# A minibinder at the surface of a Flavobacterium WGR domain protein

The target was a WGR domain-containing protein from Flavobacterium. Its binding site spanned several strands, their adjoining loops and one face of a helix, and the binder was a helical miniprotein of 69 residues.

Target sequence: MLKLYKLTDNQLHYWETWNKDQKTAIVHWGIVGQRGQDKEVKDGLFSNFRKTVQKEINKKLKDGYTEFNEDKLFFLEIEYKIEGFGTEQDLDKRHRLESKLDGILGWTGLGHTDGGSIGSGTMEAGCIVVDFEIAKKVIEVNLKNTEFADYTRIYKIDNQ

Starting binder sequence: SRDEKRRKKFYMVLPQVIELLKGLGVSDEVIAAAAQMLVETAEATGEFDTEAIIEAYKIIKEAVEKARQ

The two are predicted to dock like this:
Amino acid sequence: MLKLYKLTDNQLHYWETWNKDQKTAIVHWGIVGQRGQDKEVKDGLFSNFRKTVQKEINKKLKDGYTEFNEDKLFFLEIEYKIEGFGTEQDLDKRHRLESKLDGILGWTGLGHTDGGSIGSGTMEAGCIVVDFEIAKKVIEVNLKNTEFADYTRIYKIDNQ
Amino acid sequence: SRDEKRRKKFYMVLPQVIELLKGLGVSDEVIAAAAQMLVETAEATGEFDTEAIIEAYKIIKEAVEKARQ
Repeated sequence: MLKLYKLTDNQLHYWETWNKDQKTAIVHWGIVGQRGQDKEVKDGLFSNFRKTVQKEINKKLKDGYTEFNEDKLFFLEIEYKIEGFGTEQDLDKRHRLESKLDGILGWTGLGHTDGGSIGSGTMEAGCIVVDFEIAKKVIEVNLKNTEFADYTRIYKIDNQ
Repeated sequence: SRDEKRRKKFYMVLPQVIELLKGLGVSDEVIAAAAQMLVETAEATGEFDTEAIIEAYKIIKEAVEKARQ
């Protein structure tokens, strides 16, 4: 799996690839926070799909795409109120939320989940994202009118 | 940081669970052994997981409840 980014006209663009199976790769690209576009890459007559994907990677690198600087990542949490240590239902809800967030963040080029915590009156789903304000808006939109809409706050965690 | 926040929550939750176990009549020896295992694992891995604390509580609580049947 590889994720590359380029800042163009004050918008962060992403380009990423992963293997769907042993003979197919997915290439997915767009503007961070948007679904973007995807395609499948399969074996051809004169090259395998891995060679085709590597050529696309090389083109993106030459076009100024790079891996994201890890020092500039944001860590955020989505917090929910619970009673005490929570219930089995609370933990199940957080795990379903983490699955939904991985889909939301992955398909918008924003990032992925990063564990969570539960106890002392709250539970939290953690995320690592390339842009906090975009991620917060996208999460809010996608959680609205779902069982996950009852969060108390979405906030970034200081890296210091 | 995220790691500092999770470590802090781990050490906030652990004493609360210890008190609940004492309230169930669990011996200080069993509580100390469970707490030591949780702390040693978290410190060795750097993973401060409150779910592990809660899972340990559930296991011990179930064992106490079965012993009363």

All structures and binding outcomes described here were computed, not measured.

The site centred on the target's glycine-rich segment from D114 to S120, with acidic E77 and E124, the loop residue F85, and helical L91, R94 and H95 around it. The binder faced it with helices 1 and 3. Below, residues numbered 75 or higher belong to the target and the rest to the binder. Each design made one swap in the reference, the best binder up to that point, which initially was the starting sequence.

## The charged flanks of the site

E51->S, in binder helix 3, was predicted to bind more weakly than the reference. The glutamate had formed a salt bridge with target R94, hydrogen-bonded to H95 and rested against L91. No reliable placement emerged for the serine design, but a short, neutral side chain would be expected to forfeit the charge pairing.

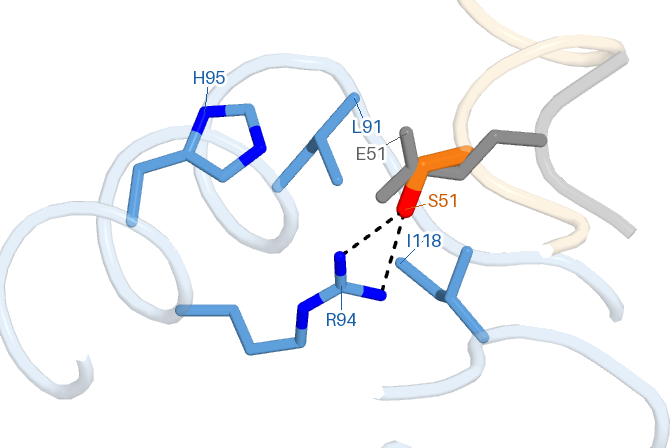
E51->S beside target L91, R94 and H95, with the old side chain in gray, the new one in orange and target residues in blue. Each close-up shows one of several predicted models, with close polar atoms joined by dashes; the discussion ignores those that don't recur across predictions.

K9->V, in helix 1, yielded a binder modelled to grip the target less firmly than the reference. The lysine had paired with target E124 and made hydrogen bonds to the G119 backbone and to both backbone and side chain of T122. Valine can make none of these bonds, a likely cause of the loss, although the new complex was too uncertain to inspect.

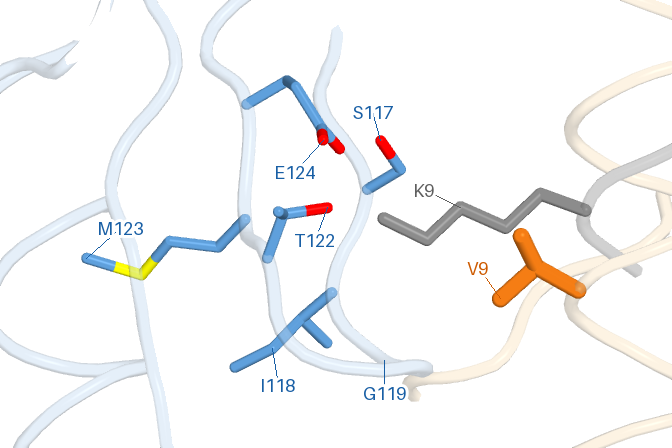
K9->V with target G119, T122 and E124.

E51->D made the binder bind far better in the prediction, and this design became the reference. Aspartate kept the salt bridge to target R94 and the hydrogen bond to H95, while giving up the L91 contact in this model. Elsewhere, binder R6 settled against target G116, and binder T50 against I118. Carrying the same charge on a shorter side chain may have let the binder sit more snugly along the strand.

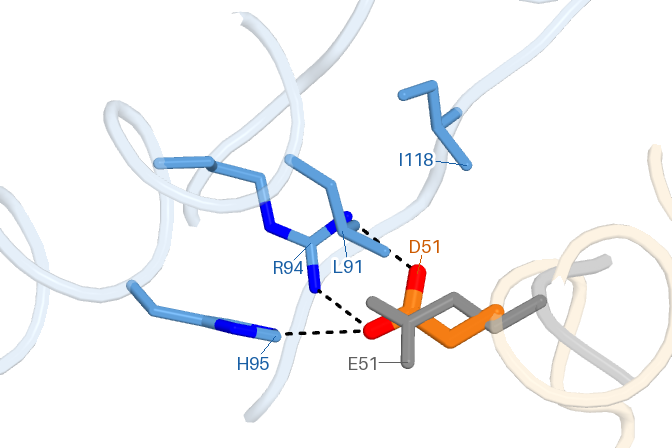
E51->D with target L91, R94 and H95.

K5->H, in helix 1, was about equivalent to the reference in computed binding and was not kept. Lysine's salt bridge to target E77 and hydrogen bond to Y155 gave way to a hydrogen bond with E77 and packing against I157. Binder M12 gained a contact with target S120, while T50 lost its packing with I118 and D51 its bond to H95. These changes apparently cancelled out.

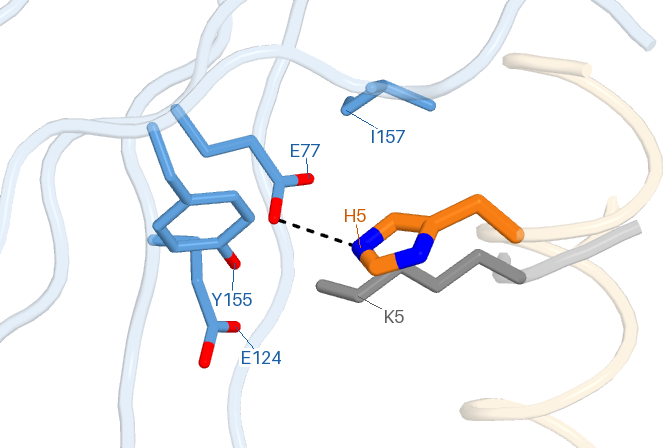
K5->H with target E77, Y155 and I157.

## Along the glycine-rich strand

R6->E, in helix 1, gave a binder expected to hold the target far less firmly than the reference. Arginine had formed a salt bridge with target E77, bonded to the D114 backbone and lain over G116. The glutamate design could not be positioned with confidence. Reversing the charge near two target acids plausibly turned attraction into repulsion.

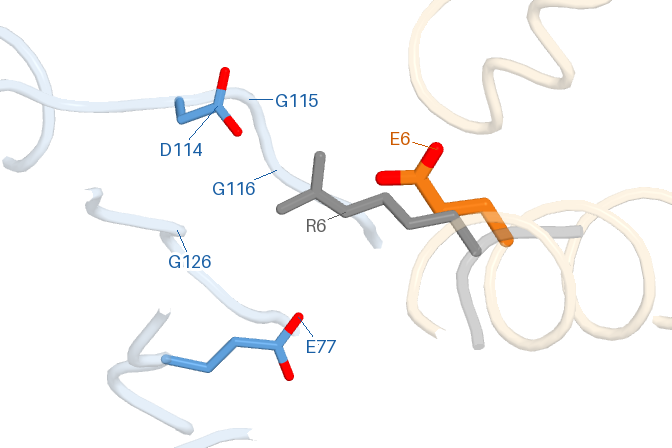
R6->E with target E77, D114 and G116.

T50->F, in helix 3, made predicted binding worse. Threonine had both touched target I118 and hydrogen-bonded to its backbone. Phenylalanine lay against S117 and I118, and binder D51 picked up a contact with L91, but the hydrogen bond was gone. Extra nonpolar surface seemed a poor substitute for a polar partner to the strand.

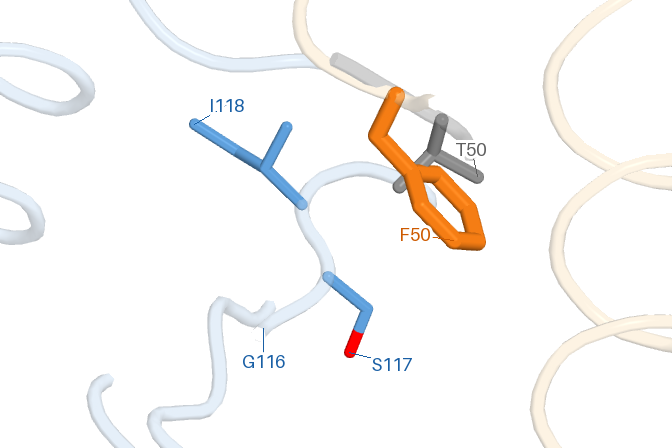
T50->F with target S117 and I118.

K9->H, set against the reference, was computed to be far weaker. Lysine had stretched past target I118 and G119 to reach T122 and E124. The histidine design gave no trustworthy geometry, but like valine, this residue lacks lysine's length and dependable positive charge, which probably mattered in both cases.

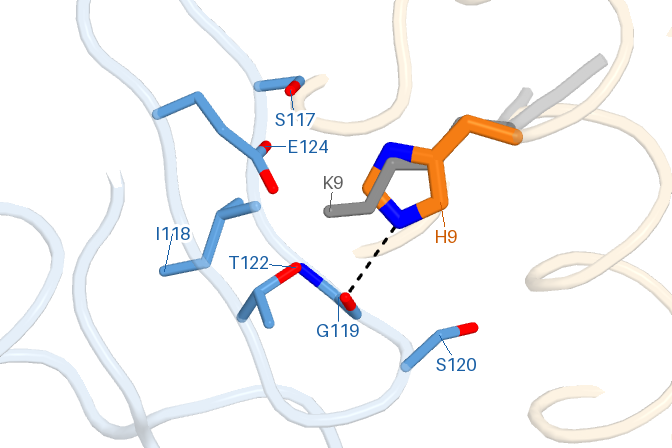
K9->H with target I118, G119, T122 and E124.

## The F85 loop and the adjoining helix

V17->F, in helix 1, yielded a binder predicted to grip far more firmly, and it joined D51 in a new reference. Both side chains lay against target F85, though two aromatic rings may have fitted together better. The surroundings shifted too: binder I53 met F85, K9 met S117, and Q16 moved its hydrogen bond from the side chain of target S120 to its backbone. The gain may therefore have come partly from these neighbours.

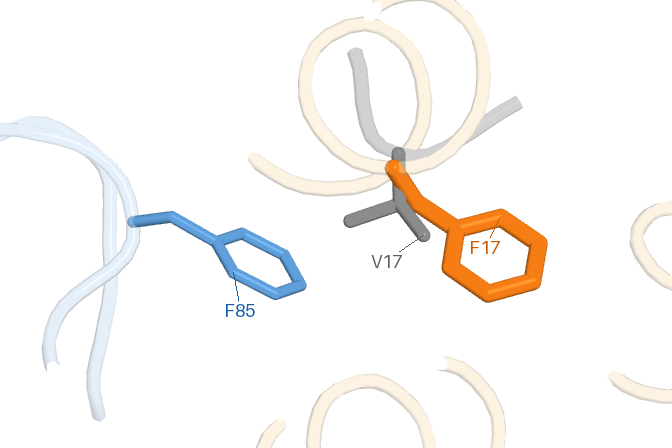
V17->F with target F85.

D51->Q made the modelled binding far worse. Glutamine retained the L91 contact that aspartate showed in this reference and hydrogen-bonded to target R94 and H95, but the salt bridge was lost. Binder R2 gained a contact with I157, and binder E62 no longer sat near the like-charged target E88, yet neither change compensated. Together with the serine and glutamate results, this suggested a preference for a negative charge on a short side chain.

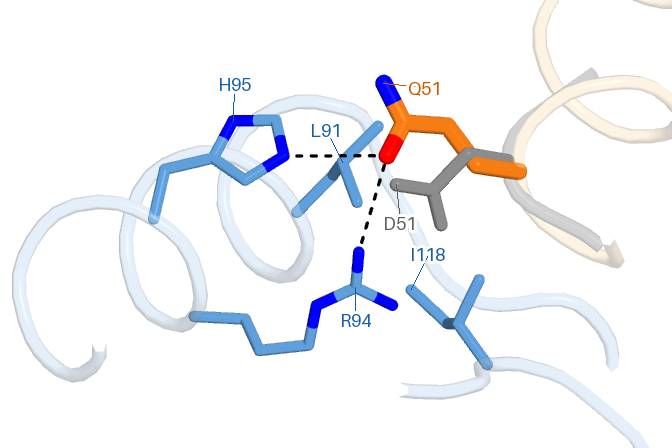
D51->Q with target L91, R94 and H95.

L20->F, in helix 1, came out weaker than the reference in the prediction. Leucine and phenylalanine both leaned on target F85, so the contacts did not explain the difference. Proximity to F85 was evidently not enough to make an aromatic ring useful.

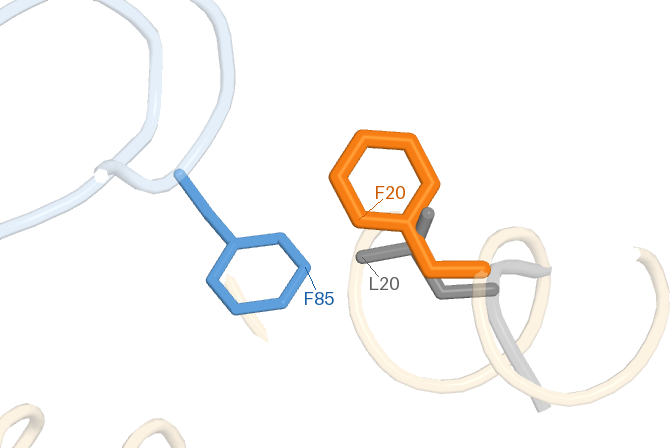
L20->F with target F85.

## The backbone from D114 to S120

R6->K produced a binder computed to grip far less firmly than the reference. Although still positive, lysine only grazed target D114, G115 and G116, without arginine's E77 salt bridge or its bond to the D114 backbone. Binder R2 took up a bond to that backbone and touched I157, but this did not make up the loss. Arginine's flat, branched guanidinium group, able to engage several partners at once, probably supplied something charge alone could not.

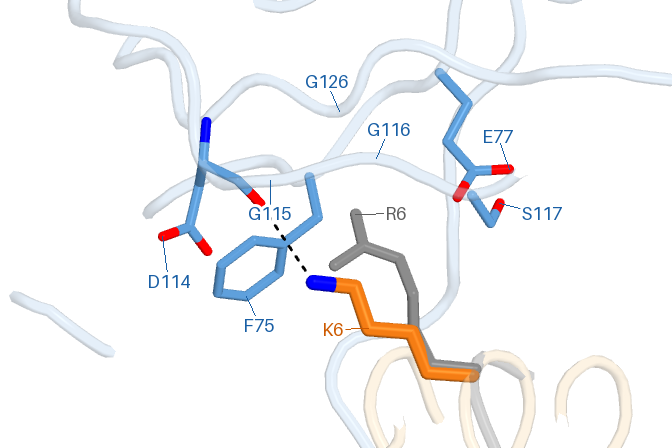
R6->K with target E77, D114, G115 and G116.

R6->I made the binder bind far worse in the calculation. Isoleucine found no lasting contact with the target, and binder R2 again engaged the D114 backbone and I157. A short hydrocarbon presumably had neither the reach nor the polarity for this position.

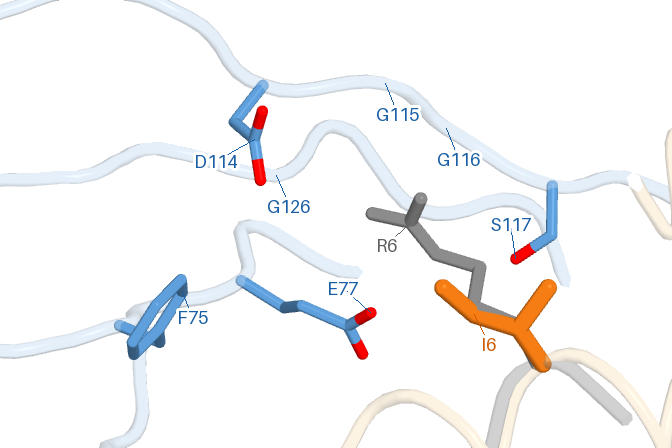
R6->I with target E77, D114 and G116.

V13->H, in helix 1, was predicted to be far weaker than the reference. Valine had nestled against target F85 and G119. Histidine kept those contacts, added I118 and S120, and hydrogen-bonded to the backbone from I118 to S120, while binder R2 gained contacts from I157 to N159. However, R6 lost its salt bridge with E77, and K9 its packing against S117 and I118. The larger ring may have shifted helix 1, adding contacts at the expense of more valuable ones.

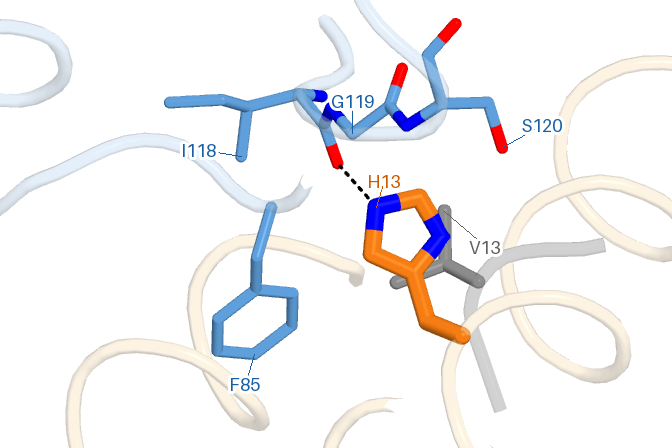
V13->H with target F85, I118, G119 and S120.

T50->L yielded a binder expected to hold on far less firmly than the reference. Its placement on the target remained unresolved. Like phenylalanine, leucine has no hydroxyl and is bulkier than threonine, so loss of the bond to the target I118 backbone, crowding, or both could have been responsible.

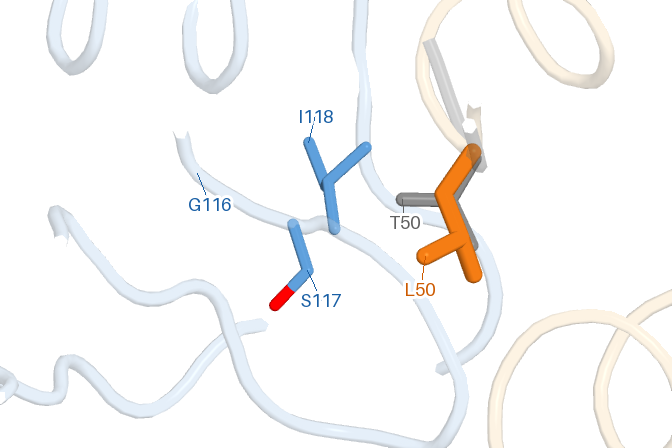
T50->L with target G116, S117 and I118.

## Around target F85 and Y155

I54->H, in helix 3, made predicted binding far better, and the swap was carried into the reference. Isoleucine had offered only nonpolar contact with target F85 and I118. Histidine preserved both, reached G86 and L91, and hydrogen-bonded to the F85 backbone. Binder R2 also met I157, while F17 lost its contact with F85. A ring able both to pack and to satisfy a backbone polar group appeared well suited to this loop.

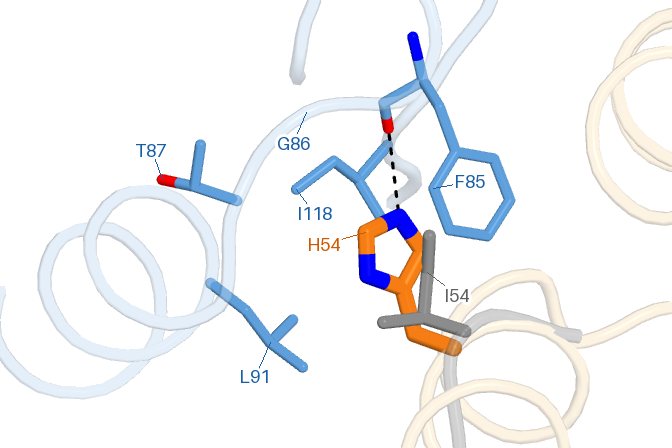
I54->H with target F85, G86, L91 and I118.

K5->E was roughly equivalent to the reference in modelled binding, so lysine stayed. Glutamate gave up the salt bridge to target E77 and the contacts with Y155, and merely brushed I157. Since histidine had also been tolerated, lysine's interactions here probably contributed little on balance.

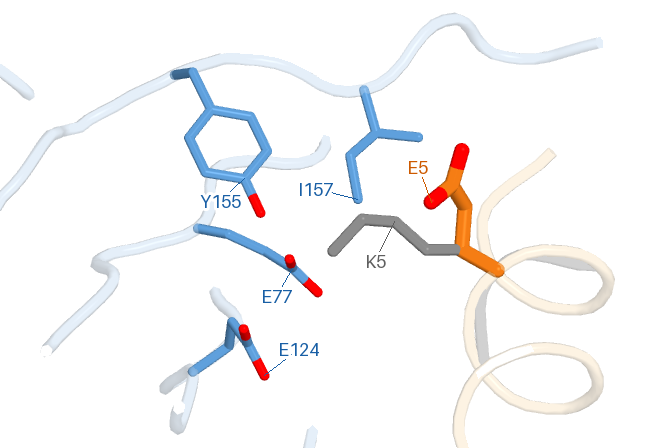
K5->E with target E77, Y155 and I157.

## The interface as a whole

The best design combined E51->D + V17->F + I54->H. It was predicted to bind far better than the starting binder, and its interface was modelled with confidence.

Final binder sequence: SRDEKRRKKFYMVLPQFIELLKGLGVSDEVIAAAAQMLVETAEATGEFDTDAIHEAYKIIKEAVEKARQ

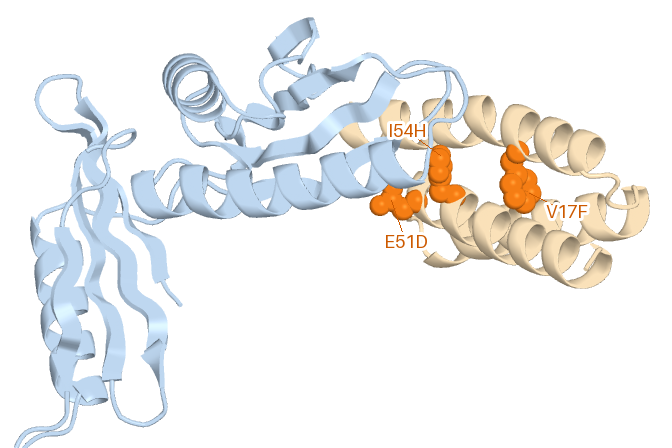
The final complex, with the target in pale blue, the binder in pale orange and the side chains changed by E51->D + V17->F + I54->H as orange spheres.

Along binder helix 1, the predictions favored arginine at 6 and lysine at 9, each linking a target acid to the target's backbone. Near target F85 they favored compact valine at 13, leucine at 20 and phenylalanine at 17, although that ring's direct contact did not persist in the final model. On helix 3, they favored threonine at 50 for the I118 backbone, aspartate at 51 for R94 and H95, and histidine at 54 for the F85 loop.

Position 5 tolerated even a charge reversal. The changes to avoid, as judged by predicted binding, were replacing R6 (even with lysine), shortening and neutralizing K9, removing the charge at 51, placing large nonpolar groups at 50, and introducing rings at 13 or 20.